# Redesigning a minibinder against tail tube protein

The target was tail tube protein: MALAGLENTTGTKIYVALGEPATYTAAALATLGGFEQVIGVVTFGEWGDQETDVSEPLLAEGRVIHTTGTADGGTVAISIQTRDTDAGSDIIKAAGGTNEAVTIMKVYASGDGEVATGVFMSARFRDASGNSVRGYSTSAMLNTGVTELSAADVTTALA

The starting minibinder was: SLSEFEILEAAQRAFFASEENRREFREYRRVVREAGHPTEEARRLIERLMERLAEEYERLRRQ

Predicted complex (target, then binder):
Amino acid sequence: MALAGLENTTGTKIYVALGEPATYTAAALATLGGFEQVIGVVTFGEWGDQETDVSEPLLAEGRVIHTTGTADGGTVAISIQTRDTDAGSDIIKAAGGTNEAVTIMKVYASGDGEVATGVFMSARFRDASGNSVRGYSTSAMLNTGVTELSAADVTTALA
Amino acid sequence: SLSEFEILEAAQRAFFASEENRREFREYRRVVREAGHPTEEARRLIERLMERLAEEYERLRRQ
């Protein structure tokens, strides 16, 4: 019997690998290697450089061009329910609170994904209680933008 | 009554509301990108930034 929800019931999977690839191509990601799934991810926050909407009127055609001036921050918050030790969580916990780079790959149910590299804050552990399940939450400060990967690229990168 | 995740997201927003934090975060990213890898300088920058983020988290959690 599988433990419900621990495998990410939305079909989205999160993988982490220690280090940073030379480039964000499928071949370079495969060369980095060592991607391990983080089991029990409950929430994976919005990531990537978010730009503040900056509106400037265009005179000739009456339209507004939106230019964005500020990233909302290159960070992502993650919440995990951890029931057993898994290699992905081991990477996050060991790298957390250090400056060791960790490459994070989000893979959607469709098989395509997104990848970025950053550093993790120390995990914030949650005690089990009544209706709560043991786990942890953390945040990564990303040192790269988020690169999109086709399903073929993901397959190659995780091979 | 906020979840840990919601507190982390709020801490991230509060952290980046500071012009100083935004400036230092951009400097961290610049140093890493120019070197092509994390350097000792980048390590010191990110350690300070992560400490400030953790402080925002703890401040908000206690509210």

All structures and binding effects described here were computed by a prediction model, and none were measured in the lab.

## Round 1: Phe15His and Glu58Pro

The binder's Phe15, in helix 1, rested on the target's Met141, while Glu58, in helix 3, formed a salt bridge with the target's Arg124.

Predicted affinity was lower, and the starting design remained the incumbent. The model could not place the variant reliably. Histidine is a more polar partner for methionine, and proline both removes a charge and disrupts helices, so either swap could have been responsible.

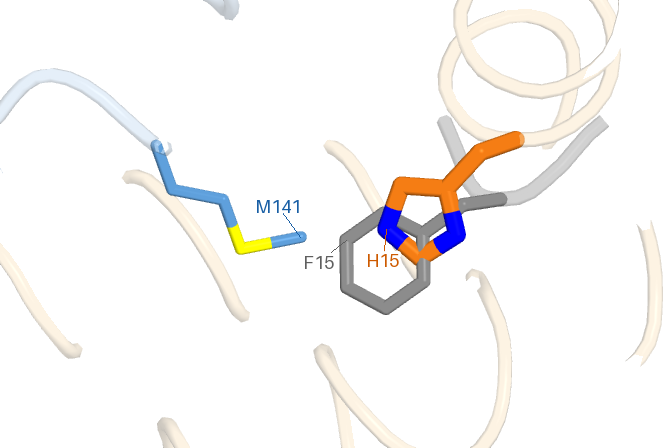
Phe15His beside the target's Met141, with the old side chain gray, the new one orange and target residues blue. Dashes in these pictures mark polar contacts in a single prediction; the text follows the consensus of the predictions, so the two can differ.

## Round 2: Phe5Trp, Phe16Glu, Pro38Met and Tyr57Val

In helix 1, Phe5 covered the target's Thr43, Gly45, Ala77 and Ser79, and Phe16 its Asp72, Gly73 and Thr75. The binder's loop residue Pro38 had no lasting partner, while Tyr57 touched the target's Met121 and Arg124.

Predicted binding was about the same, so the incumbent stayed. Trp5 occupied much the same patch, Glu16 hydrogen-bonded to the target's Thr75, Met38 only grazed the surface, and Val57 kept the Arg124 contact. Gains and losses may have cancelled.

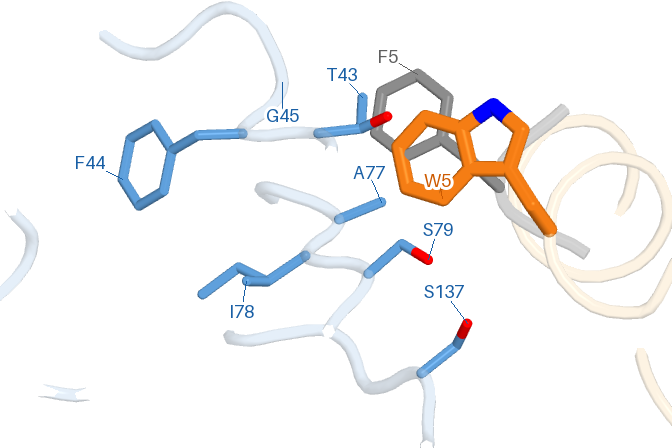
Phe5Trp with the target's Thr43, Gly45, Ala77, Ile78 and Ser79.

## Round 3: Phe5Ile and Val32Ile

These swaps replaced the ring lying across the target's Thr43 and Ala77, and a helix 2 valine that brushed the target's Glu20.

Predicted affinity was essentially unchanged, and neither swap was kept. Ile5 lay against the target's Thr43, Ala77, Ile78 and Ser79, while Ile32 stayed peripheral. This strand surface seemed to accept hydrophobic bulk without requiring a ring.

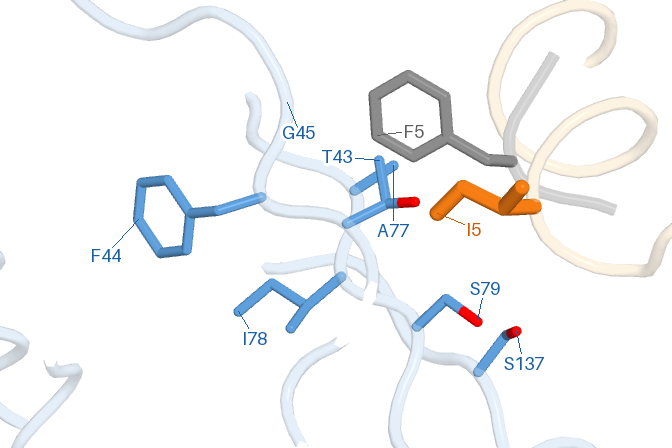
Phe5Ile against the target's Thr43, Ala77, Ile78 and Ser79.

## Round 4: Phe5Tyr and Glu9Ala

Phe5 gained a hydroxyl at the same patch, and Glu9, which only skimmed the target's Ala77, was shortened.

The variant was predicted to bind worse and was dropped. No trustworthy pose emerged. Burying a hydroxyl without a partner can be costly, but its effect could not be separated from the loss of Glu9.

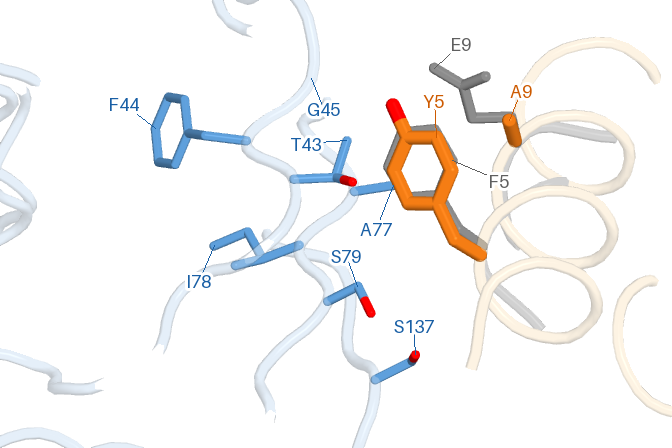
Phe5Tyr and Glu9Ala near the target's Thr43, Ala77 and Ser79.

## Round 5: Leu8Asn, Phe15Leu and Phe16His

Leu8 nestled among the target's Ala77, Met121, Ser137 and Thr138. Farther along helix 1, Phe15 met the target's Met141 and Phe16 the region around its Thr75.

Predicted affinity fell, leaving the incumbent in place. The pose was uncertain, but making these side chains smaller or more polar probably eroded the helix's hydrophobic face.

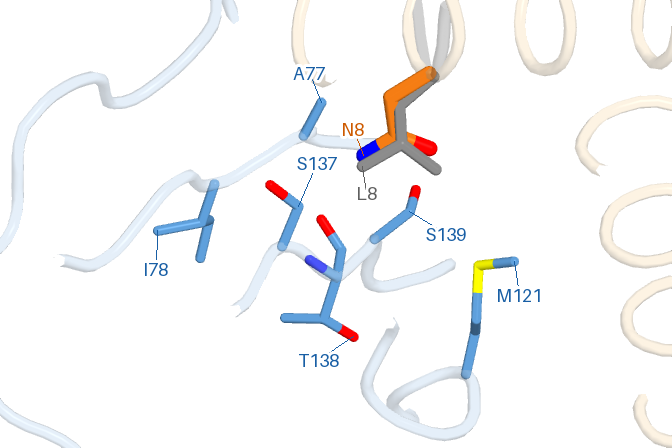
Leu8Asn, overlaid on the earlier design's pose, among the target's Ala77, Met121, Ser137 and Thr138.

## Round 6: Gln12Glu, His37Tyr and Pro38Asp

Gln12, in helix 1, hydrogen-bonded to the target's Thr75, Ser139 and Ala77 backbone. The binder's loop residues His37 and Pro38 made no consistent contact.

This design was predicted to bind far better and became the incumbent. Glu12 kept the bonds to Thr75 and Ser139, whose hydroxyls suit a carboxylate. Tyr37 reached the target's Ala101 and Val119 and hydrogen-bonded to its Glu20, Asn99 and Asn143, while Asp38 remained unengaged. Stronger hydrogen bonds and the new loop contacts could both have contributed.

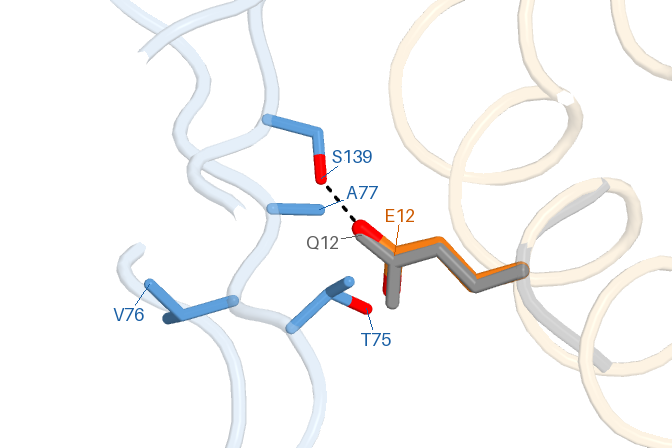
Gln12Glu with the target's Thr75, Ala77 and Ser139.

## Round 7: Tyr28Ile, Leu53Pro and Glu58Ile

Tyr28, in helix 2, now hydrogen-bonded to the target's Asn99. In helix 3, Leu53 leaned on the target's Met121 and Met141, and Glu58 no longer had a regular partner.

Predicted affinity was far lower, with no dependable pose, and the swaps were discarded. A mid-helix proline probably distorted helix 3, and isoleucine could not supply the hydrogen bond of Tyr28.

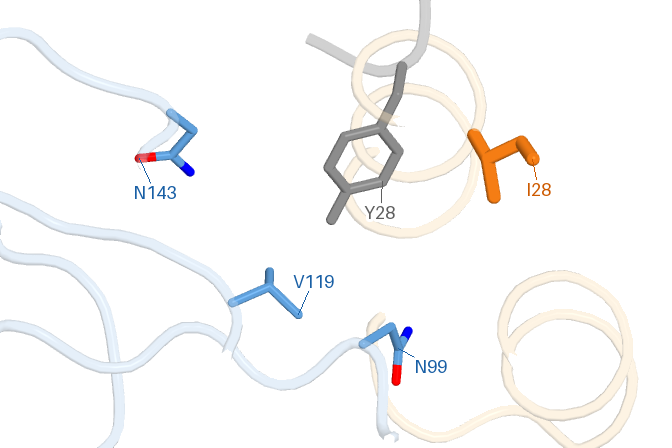
Tyr28Ile near the target's Asn99, Val119 and Asn143.

## Round 8: Phe5Thr, Glu12Ile and Tyr37Arg

Phe5 covered the target's Ala77 patch, Glu12 bonded to its Thr75 and Ser139, and Tyr37 spanned its Glu20, Ala101 and Asn143.

The incumbent held, as this variant was predicted to bind far worse. The model found no convincing arrangement. Losing hydrophobic bulk, a carboxylate and the loop's ring together left no single culprit.

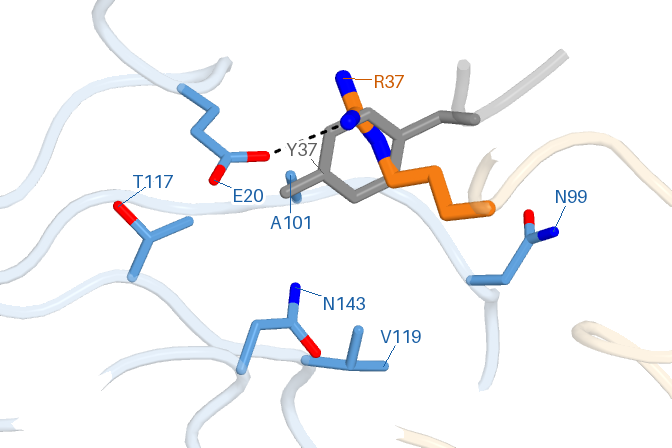
Tyr37Arg among the target's Glu20, Asn99, Ala101, Val119 and Asn143.

## Round 9: Phe5Tyr and Glu12Tyr

Tyrosines replaced both the phenylalanine on the target's Ala77 patch and the glutamate bonded to its Thr75 and Ser139.

Predicted affinity dropped sharply, and the pair was rejected. Tyr5 kept the old packing partners, but Tyr12 merely lay against Thr75 without either hydrogen bond. That made position 12 the likelier cause, although Tyr5 had also featured in the setback of round 4.

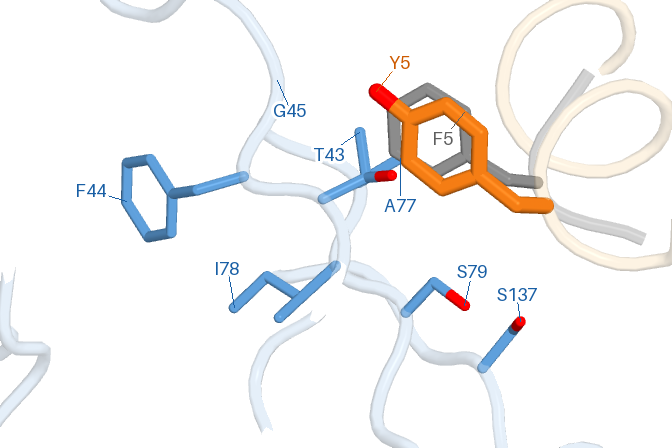
Phe5Tyr over the target's Thr43, Ala77, Ile78 and Ser79.

## Round 10: Glu4Asp and Ala54Asp

Glu4, early in helix 1, touched the target's Arg126 and Ser137. Ala54, in helix 3, barely reached its Met121 and Arg124.

The pair was predicted to bind better and was carried forward. Asp4 stayed against Arg126, and Asp54 formed a salt bridge with Arg124. That new charge pair was the most apparent explanation, though neither swap was tried alone.

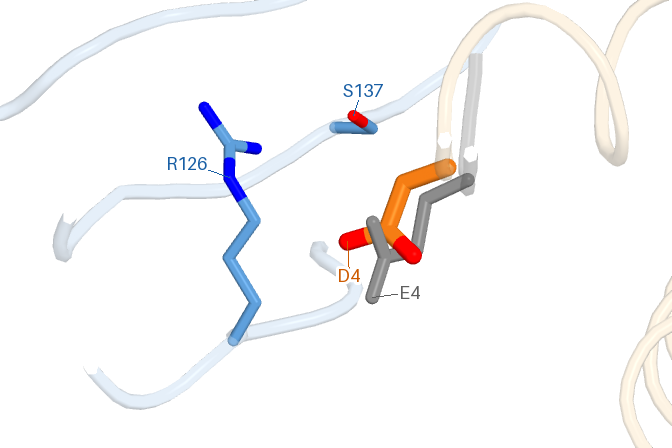
Glu4Asp beside the target's Arg126 and Ser137.

## Round 11: Asp4Gln, Glu12Leu and Tyr28Glu

Asp4 sat against the target's Arg126, Glu12 bonded to its Thr75 and Ser139, and Tyr28 contacted its Asn99 and Asn143.

Predicted binding was far worse, so the incumbent stood. No pose was reliable. Plausible costs included the missing charge near Arg126, leucine's inability to bond to hydroxyls, and the lost ring at position 28.

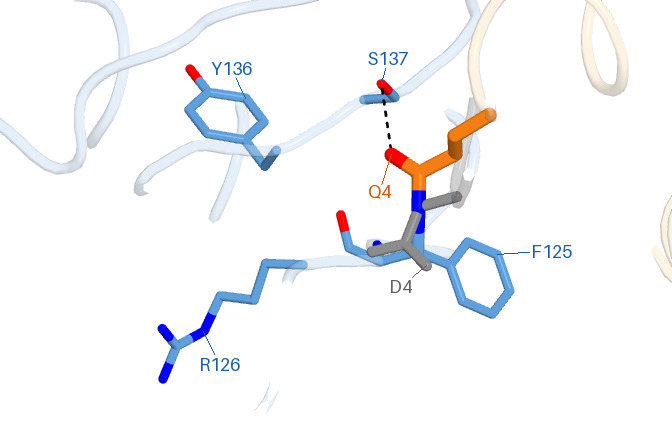
Asp4Gln near the target's Arg126, Tyr136 and Ser137.

## Round 12: Glu19Pro, Phe25Tyr, Glu47Arg and Met50Leu

In helix 2, Glu19 had no stable contact, and Phe25 touched the target's Gly73, Gly74 and Met141. In helix 3, Glu47 was also unengaged, while Met50 met the target's Gly97, Val119 and Met121.

Predicted affinity was higher, making this the new incumbent. Tyr25 stayed on Met141 and added hydrogen bonds to the backbone of the target's Gly74 and Leu142. Leu50 settled on Val119 and Met141, Arg47 grazed the target's Asn99, and Pro19 remained unengaged. A hydroxyl with ready backbone partners probably helped, but the credit could not be assigned to one swap.

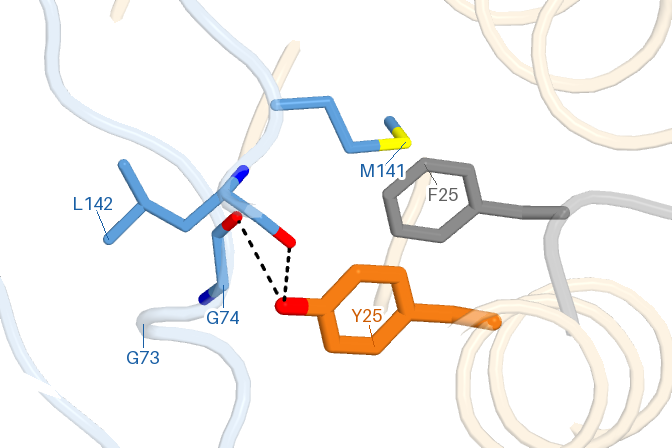
Phe25Tyr with the target's Gly73, Gly74, Met141 and Leu142.

## Round 13: Arg26Glu, Arg43Leu and Tyr57Phe

Arg26, in helix 2, skimmed the target's Gly69 and Thr70. In helix 3, Arg43 brushed the target's Asn99 and Glu100, and Tyr57 lay on its Arg124.

The variant was predicted to bind far worse and was set aside. Glu26 stayed marginal, Leu43 pressed against Asn99, and Phe57 kept Arg124. Although the binder's Tyr28 lost the target's Asn143, Tyr37 picked it up. These contacts did not explain so large a drop.

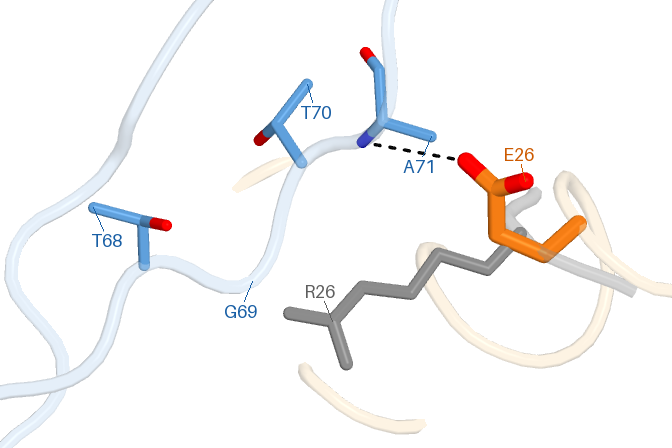
Arg26Glu near the target's Gly69, Thr70 and Ala71.

## Round 14: Asp4Asn, Glu12Arg, Arg47Met and Leu50Lys

Asp4 now showed a salt bridge with the target's Arg126, and Glu12 held its Thr75 and Ser139. Arg47 just reached the target's Asn99, while Leu50 covered its Val119 and Met141.

Predicted affinity was much lower, and nothing was kept. Asn4 traded the salt bridge for a backbone hydrogen bond, Arg12 lost both hydroxyl bonds, and Met47 made no lasting contact. Lys50 reached the backbone of the target's Thr98 but brought a charge to a hydrophobic patch. Several of these costs probably added up.

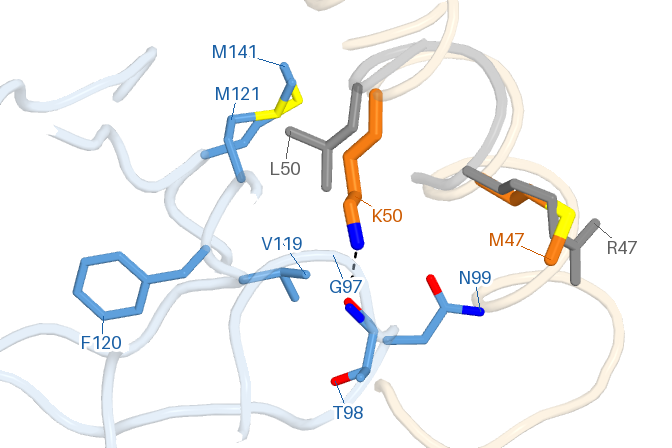
Leu50Lys and Arg47Met around the target's Thr98, Asn99, Val119, Met121 and Met141.

## Round 15: Glu12Arg, Arg29Asn and Glu58Asp

Glu12 bridged the target's Thr75 and Ser139. Arg29, in helix 2, bonded to the backbone of the target's Asn143 and touched Thr144, while Glu58 hardly met its Arg124.

This combination was predicted to bind far worse and did not advance. Asn29 still bonded to Asn143 but lost Thr144, and Asp58 stayed peripheral. Arg12 again made neither hydrogen bond, which pointed to position 12.

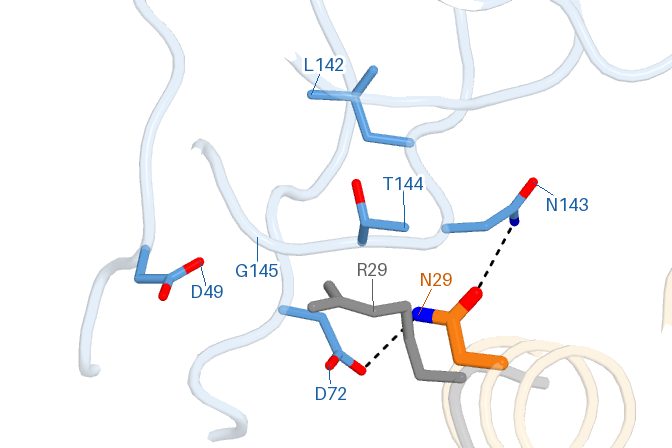
Arg29Asn beside the target's Asn143 and Thr144.

## Round 16: Glu12Ala and Asp54Gln

These swaps removed the carboxylate bonded to the target's Thr75 and Ser139 and the one paired with its Arg124.

Predicted affinity was far lower, and the incumbent survived. Ala12 only touched Thr75, Gln54 formed no salt bridge, and the binder's Asp4 lost the target's Arg126 as well. Losing these polar anchors together probably accounted for the decline.

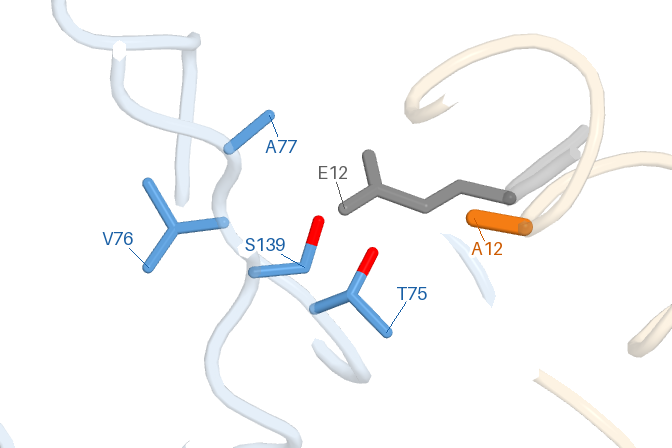
Glu12Ala with the target's Thr75, Ala77 and Ser139.

## The best design and what this target favors

The best design came from round 12 and also carried the swaps of rounds 6 and 10. It had a confidently modelled interface and was predicted to bind far better than the start.

Its sequence was: SLSDFEILEAAERAFFASPENRREYREYRRVVREAGYDTEEARRLIRRLLERLDEEYERLRRQ

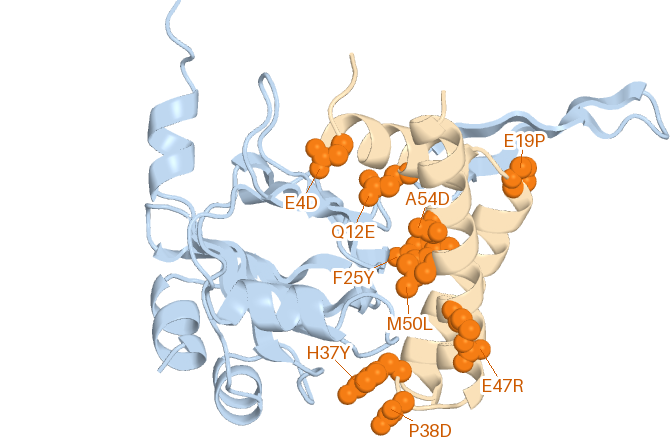
The final complex, with the target pale blue, the binder pale orange and side chains that differ from the start as orange spheres.

The predictions favor glutamate at binder position 12, accepting hydrogen bonds from the target's Thr75 and Ser139. Every variant that replaced this glutamate was predicted to bind far worse, though each carried other swaps too. They also favor acidic residues at binder positions 4 and 54, facing the target's Arg126 and Arg124.

Hydrophobic side chains carry the rest of the core. The binder's Phe5 covers the target's Ala77 patch, where tryptophan and isoleucine also appeared tolerated. Its Leu8 and Leu53 meet the target's Met121, while its Phe15, Ile46, Leu49 and Leu50 gather around the target's Met141.

At the rim, the predictions favor side chains that both pack and hydrogen-bond: the binder's Tyr25 at the target's Gly74 and Leu142 backbone, and its Tyr28 and Arg29 at the target's Asn143. The binder's Tyr37 arrived with the largest gain but retained only its contact with the target's Ala101, so its role is less certain.

Within the limits of these combined swaps, the predictions argue against removing the acidic anchors, putting polar or charged groups on the hydrophobic face, and placing proline within helix 3.